A histidine sat in a short helical stretch of the target, with a cysteine close by on either side. That target was an HMA domain-containing protein from Pseudomonadota, possibly just one domain of it, and facing it was a helical minibinder of 80 residues. Every structure and binding effect described here was computed, not measured.

Here was the target: MIEFEIKDMSCGHCVGAITKAITALDPDAKVQAELPTHRVRVETGVPRAQLEHALRDAGFPPTPVL

And here was the starting binder: SEEEKFRQLEEDIRVIEARVEELEKIEGLSKKQRARLRTIARLLKRLKRKKAAGEPIEELSARMGRIVRMLARLRIAIAQ

Structure prediction before any mutation:
Amino acid sequence: MIEFEIKDMSCGHCVGAITKAITALDPDAKVQAELPTHRVRVETGVPRAQLEHALRDAGFPPTPVL
Amino acid sequence: SEEEKFRQLEEDIRVIEARVEELEKIEGLSKKQRARLRTIARLLKRLKRKKAAGEPIEELSARMGRIVRMLARLRIAIAQ
């Protein structure tokens, strides 16, 4: 279970775009997006770093973990 | 439900319009970035016309999905 905060996820179709980017990497991934909190939870075997790259490429960079 | 999908689409249109308006006020956009913004604005106007003309929700959602992806990428480019 991997969780992201994506502050730019501000609309319903944004959720769709994010989901599409993740399922392109893993068609079996289960994606749960919570629009009001800007949180996305992903059940997948794909490493976090690869998901982060795909999300950034789609225009939805997750909040950096610093 | 189909009614819920239309309600979501209408709210998304408002959100995206507001974001486009914010970007239009930025003075430092490159010629290429401003052209991309104009294209997005034009596509959004076309989506609204097709919605008013009764285009099916699946088609309207596909249009919105493309607009959202284009806008997301443009916002990243501007932030660079």
């Amino acid at each position: 279970m991997i969780e992201f905060e994506i502050k730019d996820m501000s609309c319903g179709h944004c959720v769709g775009a994010i989901t599409k980017a993740i399922t392109a990497l893993d068609p079996d991934a289960k994606v749960q997006a919570e629009l009001p909190t800007h949180r996305v939870r992903v059940e997948t075997g794909v490493p976090r770093a690869q998901l982060e790259h795909a999300l950034r490429d789609a225009g939805f960079p997750p909040t950096p973990v610093l | 439900s189909e009614e819920e999908k239309f309600r979501q689409l209408e709210e998304d249109i408002r959100v995206i319009e507001a974001r486009v308006e914010e970007l239009e006020k930025i003075e430092g956009l490159s010629k290429k970035q401003r052209a991309r913004l104009r294209t997005i604005a034009r596509l959004l106007k076309r989506l609204k016309r097709k919605k008013a003309a009764g285009e099916p929700i699946e088609e309207l959602s596909a249009r919105m999905g493309r607009i959202v992806r284009m806008l997301a990428r443009l916002r990243i480019a501007i932030a660079q």

The histidine was the target's His13. The binder's first helix lay along target residues Ser10 to His13, while its third helix met His13 too and ran on toward the loop around the target's Phe60. Each candidate was made by editing the best binder so far, which we'll call the template.

The first candidate, F6E with V15D, was expected to weaken binding greatly. In the first helix, Phe6 had made no lasting contact, and Val15 had only grazed the target's Ser10 and Cys11. The candidate had no reliable placement on the target. A partly buried charge at position 15 might have been costly, but either edit could have been responsible.

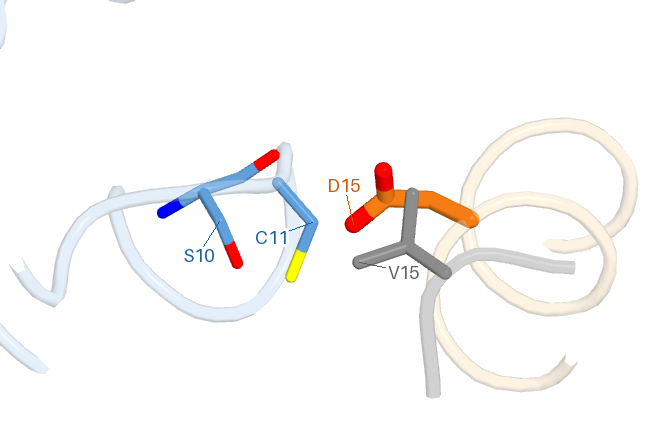
V15D is shown with the old side chain in gray, the new one in orange, and the target's Ser10 and Cys11 in blue. These views use one predicted model apiece and draw its polar contacts as dashes; the discussion ignores those that don't recur across predictions.

D12T with R75N brought a large loss in predicted affinity. The binder's Asp12 had rested against the target's Cys11 and Gly12, hydrogen bonding to the backbone of Gly12 and His13 and to the histidine's side chain. The binder's Arg75 had formed a salt bridge with the target's Asp8. With both charges gone, no convincing complex emerged.

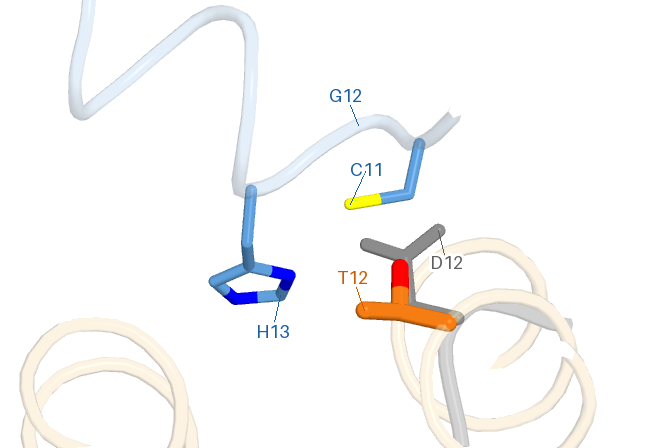
D12T is laid onto the template's pose beside the target's Cys11, Gly12 and His13.

Q8Y, by prediction, made the binder far less potent than the template. Gln8 had lain against the target's Gly12, and the tyrosine version found no dependable fit. A glycine lets neighbors come close to the backbone, perhaps too close for a rigid ring.

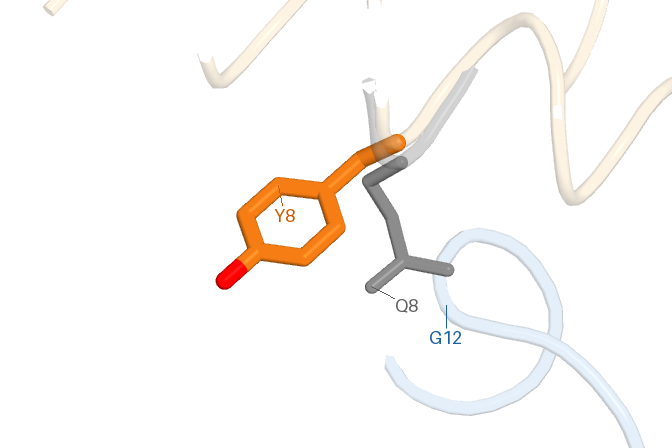
Q8Y appears with the target's Gly12.

Relative to the template, R19D with I57V was predicted to bind far worse. Arg19 in the first helix had hydrogen bonded to the target's Ser10, while Ile57 in the third had no regular partner on the target. The new arrangement was uncertain. Aspartate may have been too short to reach the serine, though the two edits weren't separated.

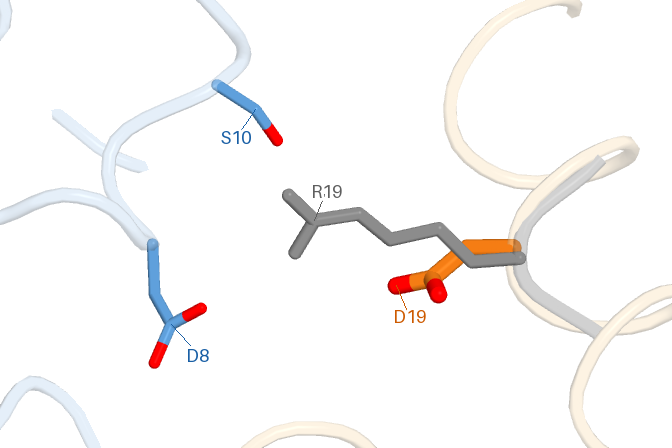
R19D is overlaid on the template's pose near the target's Asp8 and Ser10.

The computed outcome of D12L was a large loss of binding. Leucine resembles aspartate in shape, but its side chain could make none of the hydrogen bonds to the target's Gly12 and His13, and the binder could no longer be placed with confidence. This single edit suggested that the polar end of Asp12 mattered in its own right.

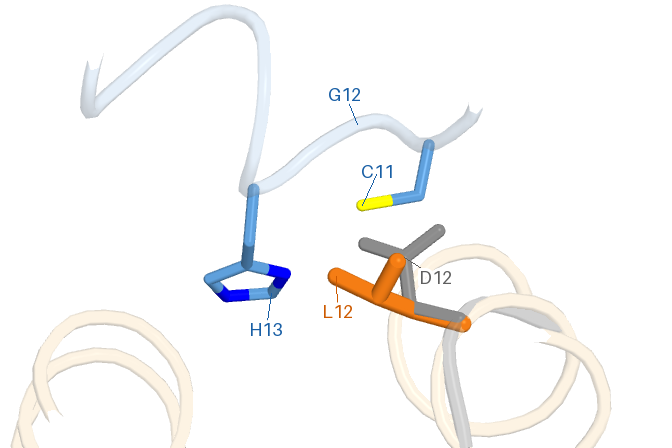
D12L is set on the template's pose with the target's Cys11, Gly12 and His13.

M64N, set against the template, came out far worse in the modelling. Met64, on the third helix, had leaned on the target's His13. A shorter, polar asparagine probably covered that ring poorly, although there was no trustworthy complex to inspect.

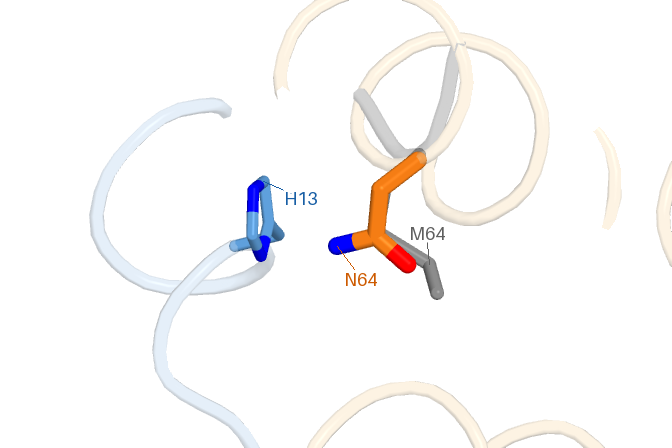
M64N is laid onto the template's pose next to the target's His13.

L9F was expected to weaken binding. Leu9, on the first helix, had only brushed the target's His13, yet phenylalanine left the binder's position in doubt. So faint a contact did little to explain the loss.

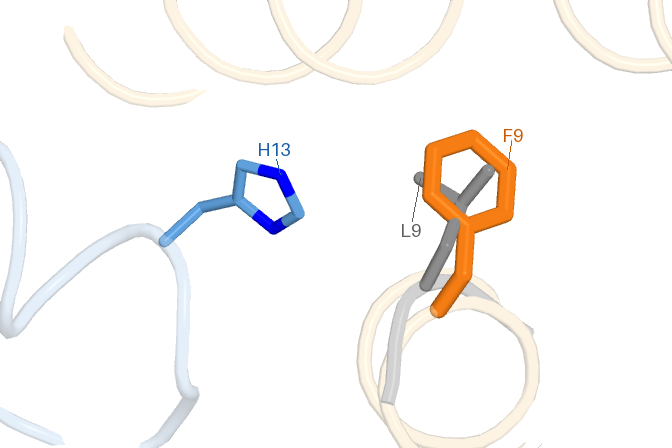
L9F is shown with the target's His13.

M64W gave a steep drop in predicted affinity. A bulky ring system replaced the methionine against the target's His13, and no clear binding mode remained. With both asparagine and tryptophan faring badly, this spot seemed to suit a flexible, nonpolar chain of moderate size.

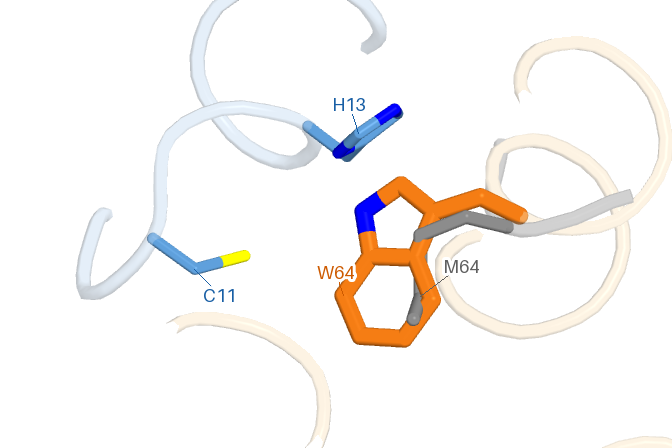
M64W is overlaid on the template's pose by the target's Cys11 and His13.

R19N with R75H rendered the modelled binder far less potent. The two arginines had reached the target's Ser10 and Asp8, respectively. Both replacements were shorter, and histidine is usually uncharged, so either link could have broken. The predicted complex was too uncertain to say which.

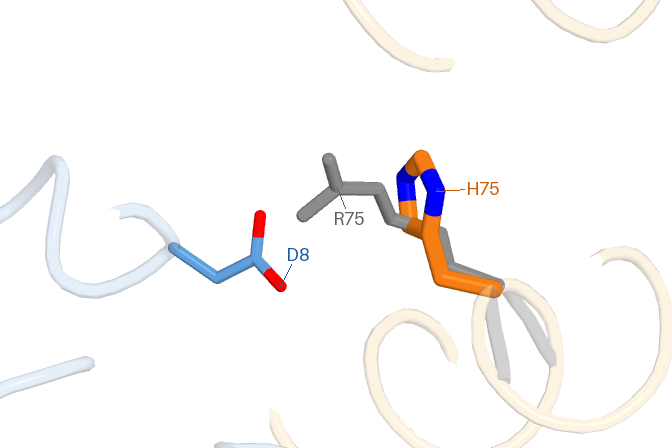
R75H is placed on the template's pose near the target's Asp8.

Compared with the template, L9Y was predicted to bind worse. The leucine's light touch on the target's His13 gave way to a tyrosine with no persistent target contact. Both aromatic replacements had now lost ground, hinting that a ring fitted poorly here.

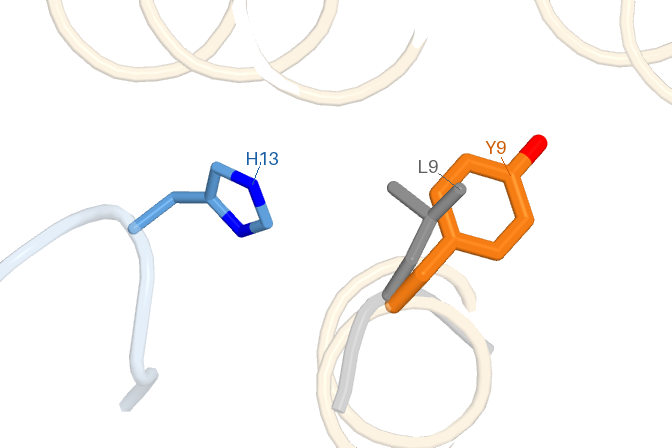
L9Y appears alongside the target's His13.

The outcome of I16L with V68M was a large predicted loss of binding. The binder's Ile16 had skimmed the target's Cys11, and its Val68 had nestled against the target's His13 and Cys14. No reliable fit survived. Both edits kept the side chains nonpolar, so shape probably mattered at one position or both.

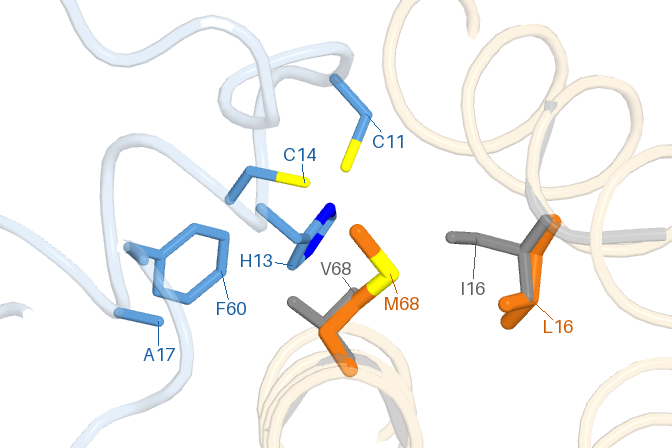
V68M and I16L are laid onto the template's pose among the target's Cys11, His13, Cys14, Ala17 and Phe60.

I16L with R19G was computed to be far worse than the template. Glycine removed the side chain that had bonded to the target's Ser10 and may have loosened the first helix, and the binder's placement became doubtful. But I16L, near the target's Cys11, was again present, so the blame couldn't be assigned.

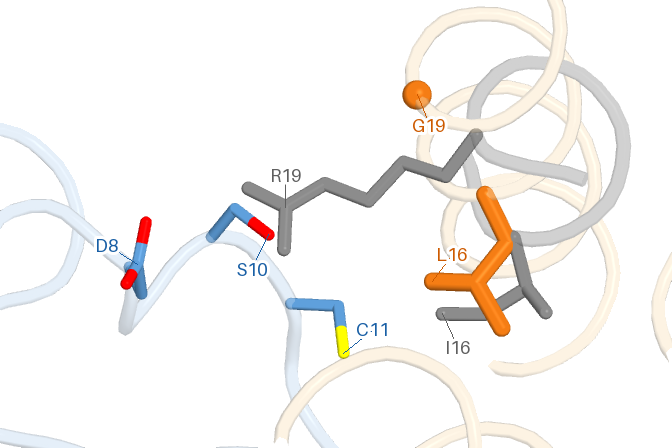
R19G and I16L are shown with the target's Asp8, Ser10 and Cys11.

I76Y was expected to improve binding. Near the end of the third helix, isoleucine had covered the target's Gly59 and Pro61. Tyrosine kept both contacts and also reached the target's Arg56. A flat ring can lie well against proline and along an arginine, and that wider coverage plausibly explained the gain. This candidate became the template.

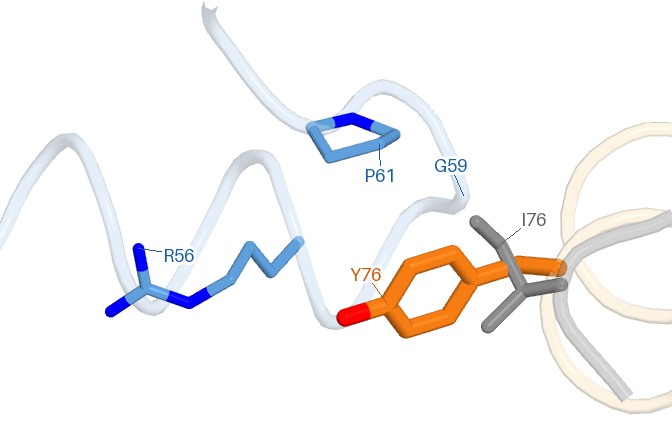
I76Y is shown with the target's Arg56, Gly59 and Pro61.

R69E brought a gain in predicted affinity. Arg69, on the third helix, had held a positive charge close to the target's Lys20, which was also positive. Glutamate formed a salt bridge with that lysine, apparently turning repulsion into attraction. The edit joined I76Y in the template.

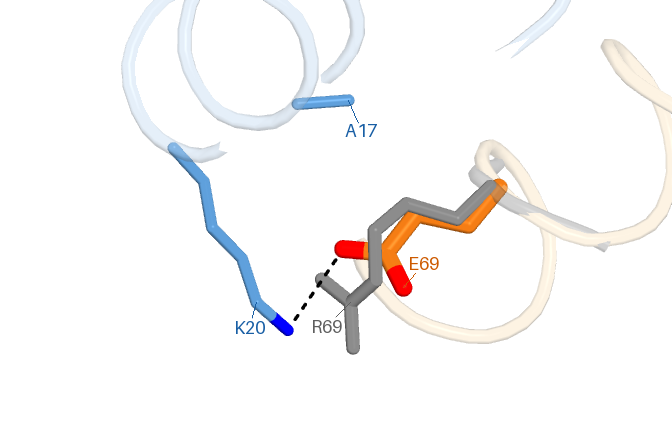
R69E appears with the target's Ala17 and Lys20.

Q8N, according to the prediction, left the binder less potent than this template. Asparagine kept the amide but was one carbon shorter, and the steady contact with the target's Gly12 disappeared. Together with Q8Y, this suggested that position 8 needed reach without bulk.

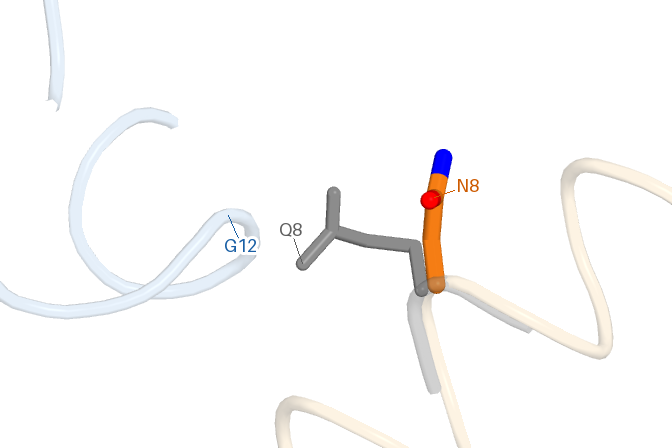
Q8N is shown near the target's Gly12.

Relative to the template, I16V with V68I was predicted to bind much worse. The binder lost one carbon beside the target's Cys11 and gained one where valine had met the target's His13 and Cys14, and it no longer settled convincingly. Crowding at position 68 would fit both enlargements tried there, but each came with an edit at position 16.

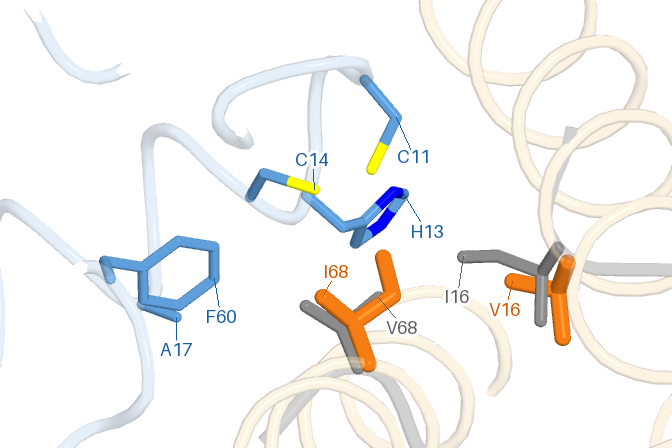
V68I and I16V are overlaid on the template's pose among the target's Cys11, His13, Cys14, Ala17 and Phe60.

The computed outcome of R75K was no real change in binding. Lysine preserved the salt bridge to the target's Asp8, suggesting that either long, positive side chain would serve. Elsewhere, the binder's Val15 came to rest on the target's Ser10, without evident benefit. The template kept its arginine.

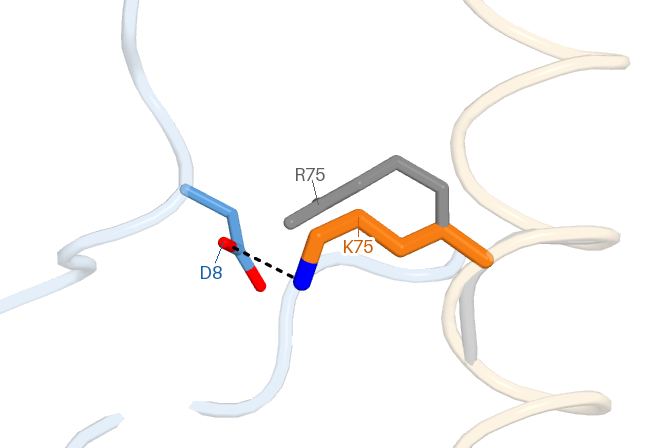
R75K appears beside the target's Asp8.

R19E with G65S, weighed against the template, came out better in predicted binding. Glutamate kept the hydrogen bond to the target's Ser10, and serine on the third helix, like the glycine before it, scarcely met the target's His13. The binder's Val15 also gained contact with Ser10, as it had with R75K. These contacts didn't clearly explain the gain, and neither edit was tested alone. Both were carried forward.

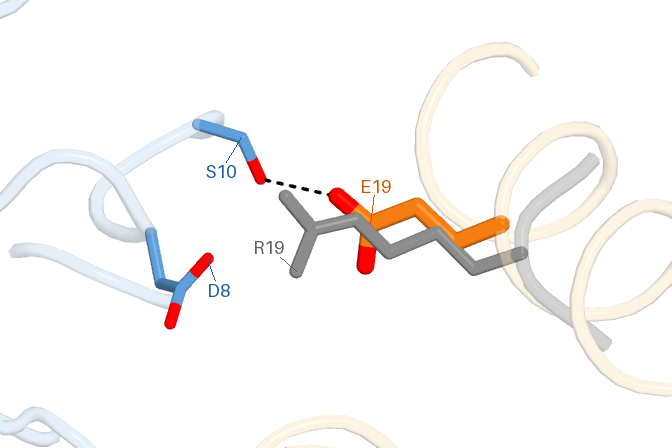
R19E is shown with the target's Asp8 and Ser10.

That candidate was the best overall. It carried R19E, G65S, R69E and I76Y, had a confidently modelled interface, and was predicted to bind far better than the starting design.

Here was its sequence: SEEEKFRQLEEDIRVIEAEVEELEKIEGLSKKQRARLRTIARLLKRLKRKKAAGEPIEELSARMSRIVEMLARLRYAIAQ

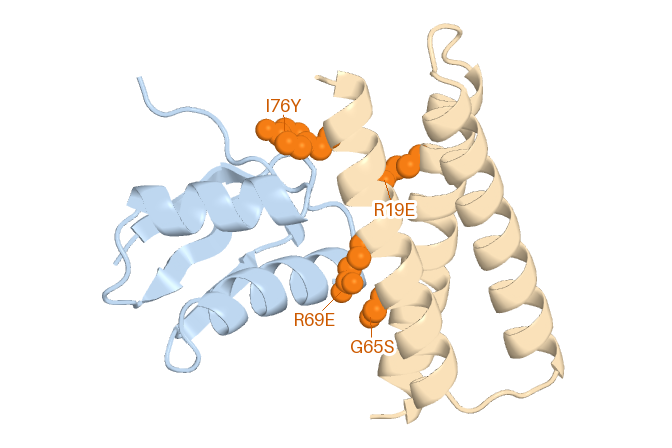
The whole final complex is shown with the target in pale blue, the binder in pale orange, and the side chains changed from the start as orange spheres.

So what did this target want? At the center, the predictions favored keeping the binder's Asp12 for its hydrogen bonds to the target's Gly12 and His13. Around that histidine, the best binder retained a hydrogen-bonding Ser61, a flexible Met64 and a compact Val68. On the binder's first helix, they favored glutamine at 8 and leucine at 9 and, less certainly, nonpolar Val15 and Ile16, with a long polar side chain at 19 to reach the target's Ser10.

Along the binder's third helix, the predictions favored a negative charge at 69 facing the target's Lys20, a positive one at 75 facing its Asp8, and tyrosine at 76 across its Arg56, Gly59 and Pro61. The binder's Ala72 and Arg73 also made contacts but were never varied. The things to avoid, by these predictions, were rings at 8, 9 or 64, short amides at 8 or 64, loss of the aspartate at 12, a positive charge at 69, and possibly anything larger than valine at 68.